Q: The target is a conserved domain protein from Turicibacter, with this sequence: MGWKCLKQVLIMMMIILLTGCGSSREPIKSAVSSALIGVQNYDERTVEKYFGVNILDPNTFLDAKITNDIPFDRMMPQVVERFNFRILDVEDEGDCAIVYTEMTNVDMDKVMPLFYIEIFNRLFSNATLYEEGHPNQEELNEAYHQIMTYLIHSEEREMMTTTVEVHLIYEKDSWKIVLDEAVLNGIYGGLLTFFDEDEGV

The starting minibinder is: MKLFKILMKLMALAFEAAAIAVAHAKGDFTPARRKRLKELVGQLKEAKNDLADWNKRHGNNPDIQEIVEFFQKQINVYDEILA

A model of the two together, with the target as the first chain:
């Protein structure tokens, strides 16, 4: 190569380096993927990094009346066990973005009635759950865990698939997920919807 | 009334009623326990009816109907204890 050719090669390398740094969609997709893989792996630190709160802790999104009576903190590994996702598309809006994400999990609106049926059956068939006029809380918590595990592991369980708009904002040099009910229900198979069911028509 | 509130009320009432039923089976059915069971049965009937009404308004889910029928059977057992 002559001196002119070497100079042109160096200019082309400089241009390639500048253009190679300009991919804006990959960091956005990576943030969503990393956050949702964090859910699949039960990685509380990664989840908190991207969501701003530990959504694997049910106290962040469920009413305290629910979490005081049902130990969801012990059942959350089962609730997310079959969670899966597929990123469909990205809309980059500068400091904001939308990632269209297909989310699949066990349909918890179908599981929760069965969960209550099994709890009630155990309450009335197992005297060891009661000690001096009070429930044995440790055995009761174990029963809750066993029932949820049983219900989630059944291959007959209906799955729920939704396309969720995952909204992101760019803050403090990273992409963060804007947590909303659609994201939570996509991850947890409609669990919040079950607890919000009201006297509709 | 939200479904989960009805189910949680039934669960709380079920725990207390079942504990009294166990005490009754062990021969420890005091007048205080009889009075309390009578109060619980009244509340169980009300909550069971609330669940049945909720289910009627929401498409008669057969799994919810099974819970209604379960509590009716339990109420009948408690009514026999109180008779």
């Amino acid at each position: 190569m002559g001196w002119k050719c070497l100079k042109q090669v160096l200019i082309m390398m400089m241009i390639i380096l500048l253009t190679g740094c300009g991919s804006s969609r990959e960091p956005i997709k990576s943030a969503v993927s990393s956050a949702l893989i964090g859910v699949q792996n039960y990685d509380e630190r990664t989840v908190e990094k991207y969501f701003g709160v530990n959504i694997l802790d049910p106290n962040t999104f469920l009413d305290a009346k629910i979490t005081n009576d049902i130990p969801f903190d012990r059942m959350m590994p089962q609730v997310v066990e079959r969670f899966n996702f597929r990123i469909l598309d990205v809309e980059d809006e500068g400091d904001c973005a939308i990632v269209y994400t297909e989310m699949t999990n066990v349909d918890m609106d179908k599981v929760m009635p069965l969960f209550y049926i099994e709890i009630f059956n155990r309450l009335f068939s197992n005297a060891t759950l009661y000690e001096e006029g009070h429930p044995n809380q440790e055995e009761l918590n174990e029963a809750y865990h066993q029932i949820m595990t049983y219900l989630i592991h059944s291959e007959e369980r209906e799955m729920m698939t939704t396309t969720v708009e995952v909204h992101l904002i760019y803050e403090k040099d990273s992409w963060k997920i804007v947590l909303d009910e659609a994201v939570l229900n996509g991850i947890y198979g409609g669990l919040l919807t079950f607890f919000d069911e009201d006297e509709g028509v | 009334m939200k479904l989960f509130k009805i189910l949680m009320k039934l669960m709380a009432l079920a725990f207390e009623a079942a504990a009294i039923a166990v005490a009754h089976a062990k021969g420890d059915f005091t007048p205080a326990r009889r009075k309390r069971l009578k109060e619980l049965v009244g509340q169980l009937k009300e909550a069971k009816n609330d669940l049945a009404d909720w289910n009627k308004r929401h498409g008669n889910n057969p799994d919810i109907q099974e819970i209604v029928e379960f509590f009716q059977k339990q109420i009948n057992v408690y009514d026999e204890i109180l008779a």

A: All structures and binding outcomes here come from computed models of the complex, not from measurements.

Q: Does the F4G/Q74S design bind more tightly than the starting one?

A: No, predicted binding is weaker. F4, in the binder's first helix, rests against target I66 and F195, whereas glycine has no side chain and only grazes target F194 and F195. In the third helix, S74 still meets target F124 as Q74 does. Losing the hydrophobic ring is the likelier cause, though the two mutations are not separated.

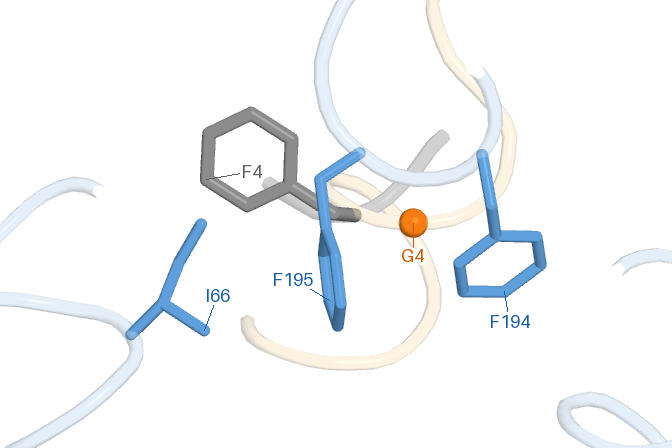
F4G beside target I66, F194 and F195, with the old side chain gray, the new one orange and target residues blue. Dashes in these pictures mark polar contacts in a single prediction; the text counts only contacts that most of the models share.

Q: In the model, does F70W/Y78Q tighten or loosen the complex?

A: Neither, so the starting design remains the current lead. Both positions lie in the binder's third helix. Tryptophan keeps F70's contacts with target F120, N121 and F124 and adds a hydrogen bond to N121, while either residue at 78 only brushes F124. Nearby contacts shift, with no net benefit.

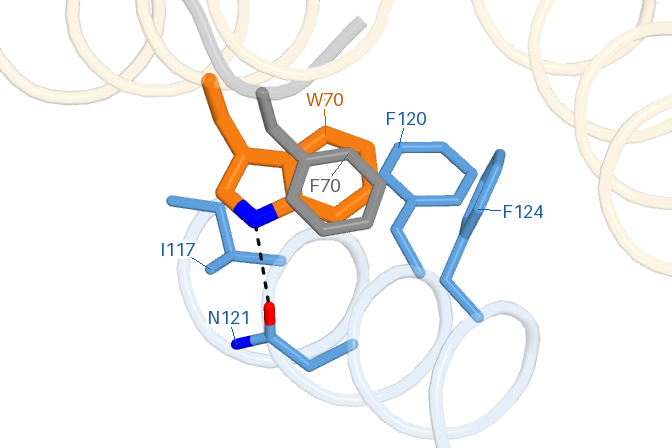
F70W with target I117, F120, N121 and F124.

Q: How does F71S look for binding?

A: Very poor; predicted binding deteriorates sharply. F71, in the binder's third helix, lies against the rings of target F120 and F124. A small, polar serine probably cannot replace that aromatic packing, but the model cannot place this design reliably, so its contacts are unknown.

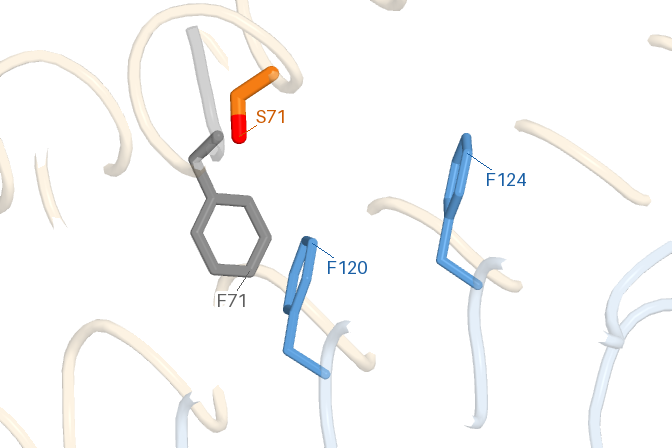
F71S with target F120 and F124.

Q: Does F15L make a better or a worse binder?

A: A far better one, by prediction, and it becomes the current lead. In the first helix, leucine keeps phenylalanine's contacts with target L123, P135 and L140 but gives up Y130, while binder V22 now reaches target A127. A smaller hydrophobic side chain may let this end of the helix settle more snugly.

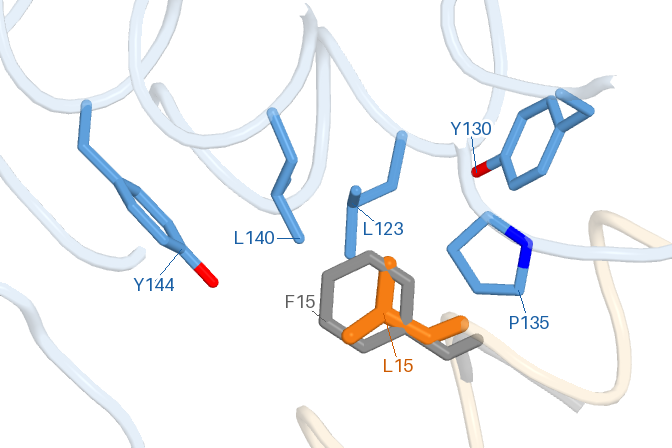
F15L among target L123, Y130, P135 and L140.

Q: With L15 in place, does M11H bind more tightly than the current lead?

A: Yes, it is predicted to bind much more tightly, and the mutation is carried forward. Methionine, in the first helix, touches target Y116, F120 and Y144. Histidine stays against F120 and Y144 and forms hydrogen bonds to target D69 and Y144. Its ring seems to suit a spot where aromatic surface lies beside a carboxylate and a hydroxyl.

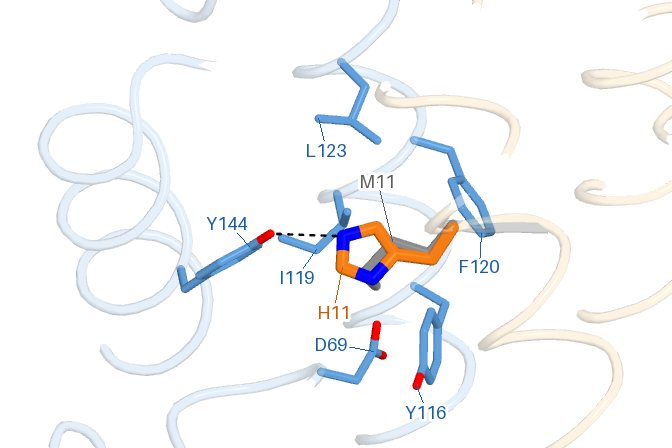
M11H with target D69, Y116, F120 and Y144.

Q: Does F71R tighten or loosen the modelled complex?

A: It loosens it greatly. The binder's phenylalanine sits against target F120 and F124, and with arginine no dependable arrangement emerges. Since both a small polar residue and a long charged one fare badly, the position probably needs a hydrophobic side chain.

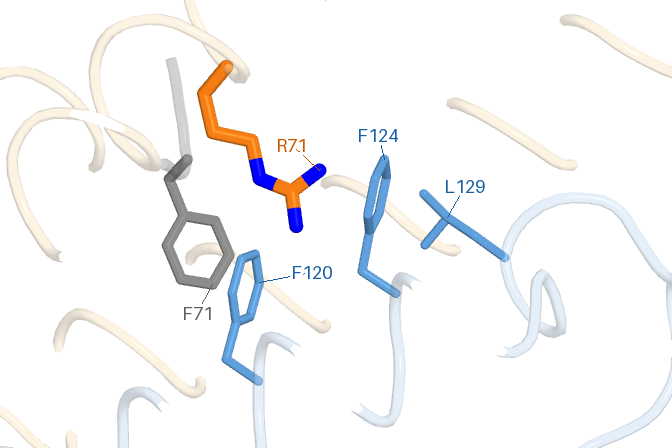
F71R with target F120, F124 and L129.

Q: How does K2Q/A18V look?

A: Unremarkable, with predicted binding about the same. K2, in the binder's opening loop, only skims the acidic target stretch from D196 to E199, and glutamine makes no lasting contact. In the first helix, V18 meets target F124 and Y130 just as alanine does. Neither mutation is kept.

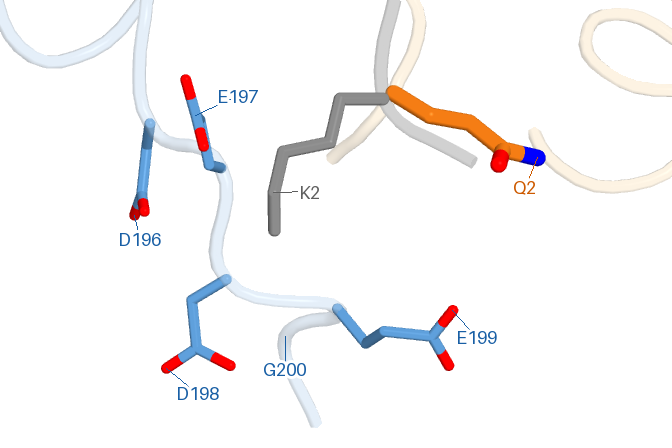
K2Q near target D196, E197, D198 and E199.

Q: Is F4L/L15Y a better or a worse binder?

A: A far worse one in the predictions. L4 retains phenylalanine's contacts with target I66 and F195. Y15 keeps target P135 and L140 and hydrogen bonds to Q137, but leaves L123, and binder H11 loses its hydrogen bond to target D69. The bulkier tyrosine may displace the first helix, although F4L could share the blame.

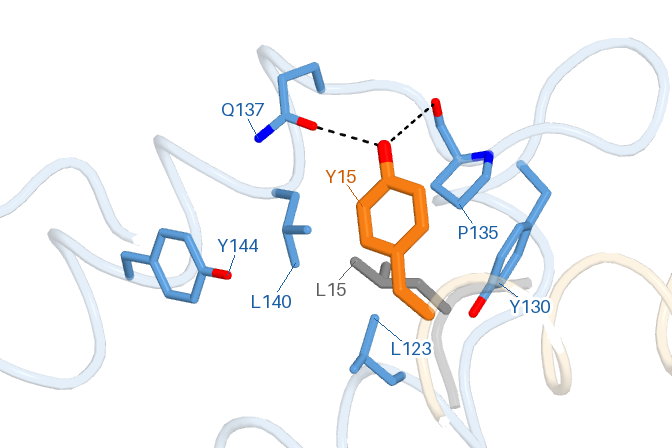
L15Y with target L123, P135, Q137 and L140.

Q: Does L15Y/H58L bind more tightly than the current lead?

A: No, computed binding is weaker. In the second helix, L58 reaches target D198, where histidine has no stable contact. Y15 keeps leucine's partners and adds target Y130, yet binder H11 loses its bond to target D69 and its packing against Y144. Both designs with Y15 lose that bond, suggesting that bulk here disturbs the histidine one helical turn away.

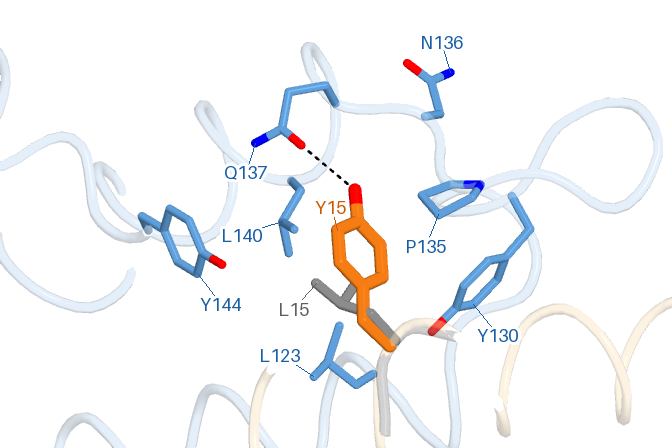
L15Y with target L123, Y130, P135, L140 and Y144.

Q: Does D63Q tighten or loosen the complex?

A: Neither; modelled binding is essentially unchanged, and the current lead stands. In the third helix, aspartate touches target I117, and glutamine reaches L114 as well. Meanwhile binder I64 loses target P113, so the gain and loss may cancel.

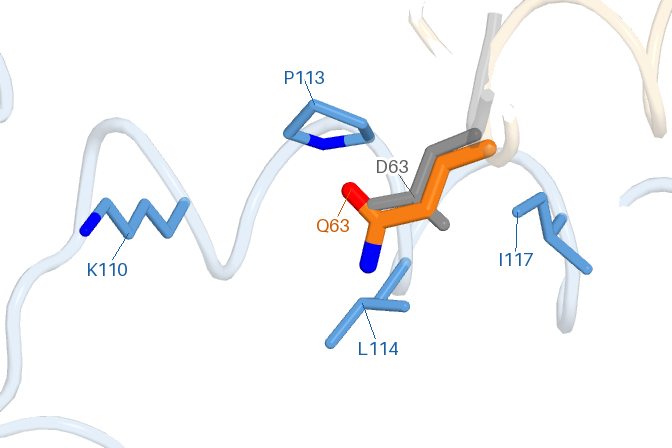
D63Q near target P113, L114 and I117.

Q: How does I64K look for binding?

A: Poor; predicted binding deteriorates. Lysine still meets target P113, as isoleucine does, but its third-helix neighbor D63 loses target I117. A flexible, charged side chain is plausibly a poorer partner for proline's nonpolar ring.

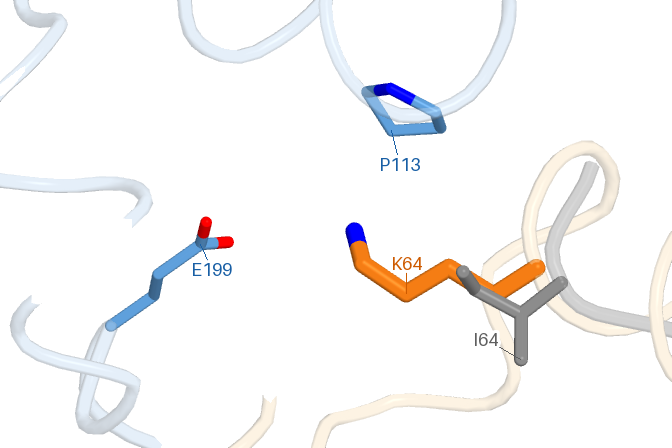
I64K with target P113 and E199.

Q: Does M8R make the binder better or worse?

A: Neither; it stays comparable in the model and is not kept. M8, in the first helix, lies along target K65, I66 and D69. Arginine gives up I66 and forms a salt bridge with D69, while binder H11 loses its hydrogen bond to that same aspartate. One polar interaction appears to replace another.

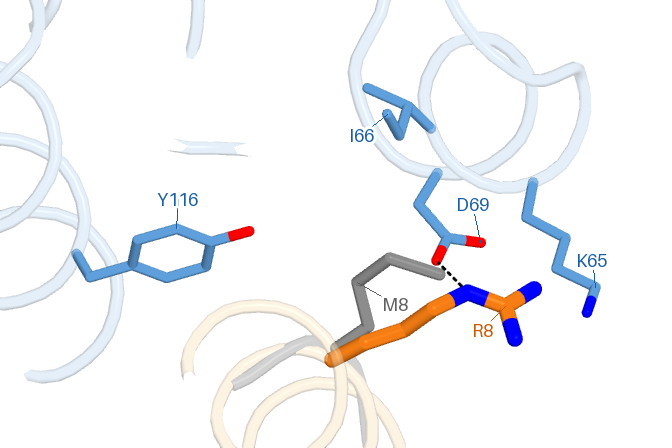
M8R with target K65, I66 and D69.

Q: Does F4I/V22I bind more tightly than the current lead?

A: Yes, predicted binding is tighter, and this design takes the lead. I4 keeps target I66 and F195 and adds Y116, while I22 meets target A127 and Y130 as valine does. Between them on the first helix, L10 and A14 gain target F120, H11 trades packing against target Y144 for I70, and A19 loses target G133 and H134. The helix may sit better overall, but neither mutation can be credited alone.

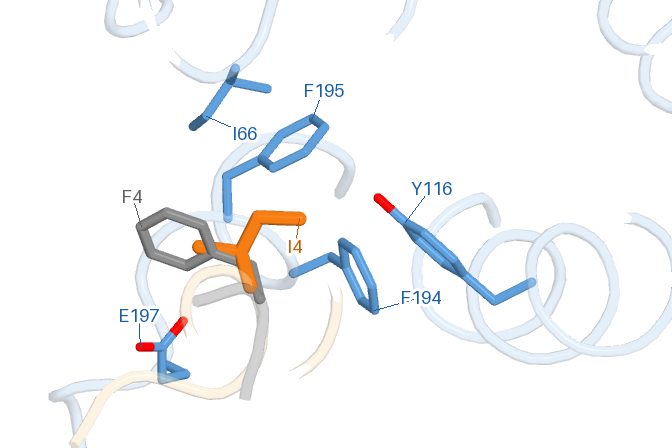
F4I among target I66, Y116, F194 and F195.

Q: In the model, does L3Y/A17E tighten or loosen the complex?

A: It loosens it. Both positions are in the first helix. L3 touches target F194 and E197, and tyrosine keeps only F194, while either residue at 17 hardly reaches target F124. Binder I4, M8 and H11 lose packing with target I66, D69 and I70 respectively, despite gains near the helix's start. The larger ring may shift the helix, though the new charge could also matter.

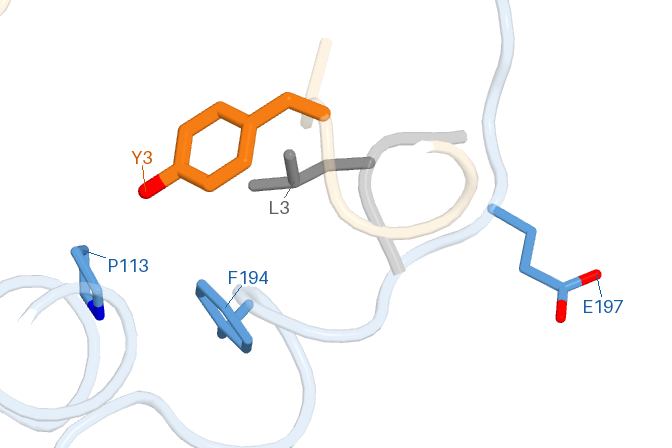
L3Y with target P113, F194 and E197.

Q: How does L7Y look?

A: Poor; binding is expected to weaken. Tyrosine keeps this first-helix leucine's contacts with target Y116 and F194 and adds F120. However, binder L3, A14 and W54 lose target F194, F120 and E197 respectively. The ring probably crowds a space that leucine already fills.

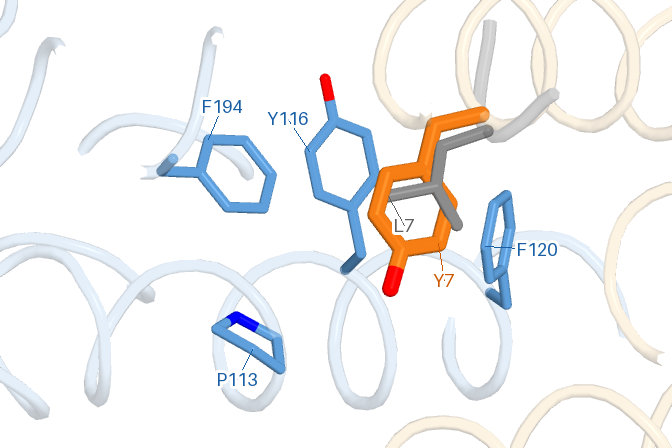
L7Y with target Y116, F120 and F194.

Q: Does M8F/A14M give a better or a worse binder?

A: A much worse one, by prediction. F8 keeps target I66 but exchanges K65 and D69 for F72 and Y116. M14 keeps target F124 but exchanges F120 for L123. Binder H11 also loses its bond to target D69, and binder L10 and D63 lose contacts. Added bulk on the first helix may disrupt its fit, through either mutation or both.

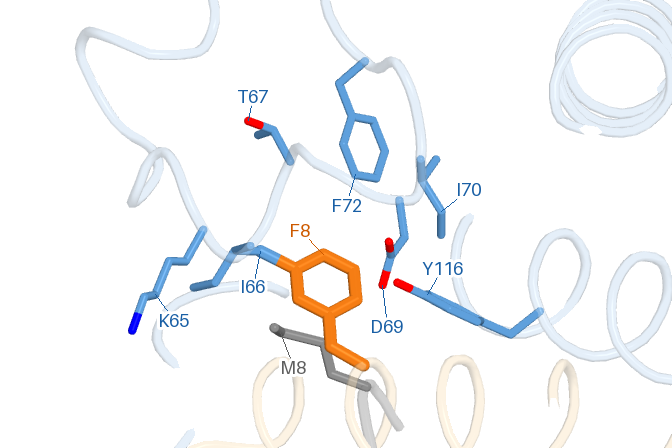
M8F with target K65, I66, D69, F72 and Y116.

Q: Which design ranks best overall?

A: The one carrying F4I/M11H/F15L/V22I, with a confidently modelled interface and far better predicted binding than the start. Its sequence is: MKLIKILMKLHALALEAAAIAIAHAKGDFTPARRKRLKELVGQLKEAKNDLADWNKRHGNNPDIQEIVEFFQKQINVYDEILA

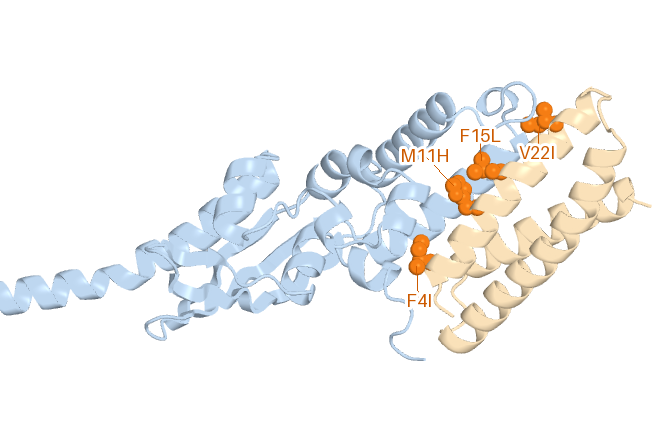
The whole final complex, with the target pale blue, the binder pale orange and the side chains that differ from the start as orange spheres.

Q: What does this target want from a binder?

A: The predictions favor a mostly hydrophobic face, formed by the binder's first and third helices around target F120 and F124. On the third helix, I67, F70 and F71 cover that patch, with phenylalanine strongly preferred at 71 over serine or arginine, and isoleucine preferred at 64 over lysine.

On the first helix, they favor leucine at 15, against target L123, P135 and L140, and histidine at 11, hydrogen bonding to target D69 and Y144. Leucine suits binder positions 3 and 7, and isoleucines at 4 and 22 help as a pair.

The models disfavor aromatic bulk at binder positions 7 and 15. Judging only from paired mutations, they also caution against glycine at 4, rings at 3 and 8, and a large residue at 14. An added hydrogen bond or salt bridge seems to offer little when it displaces existing contacts.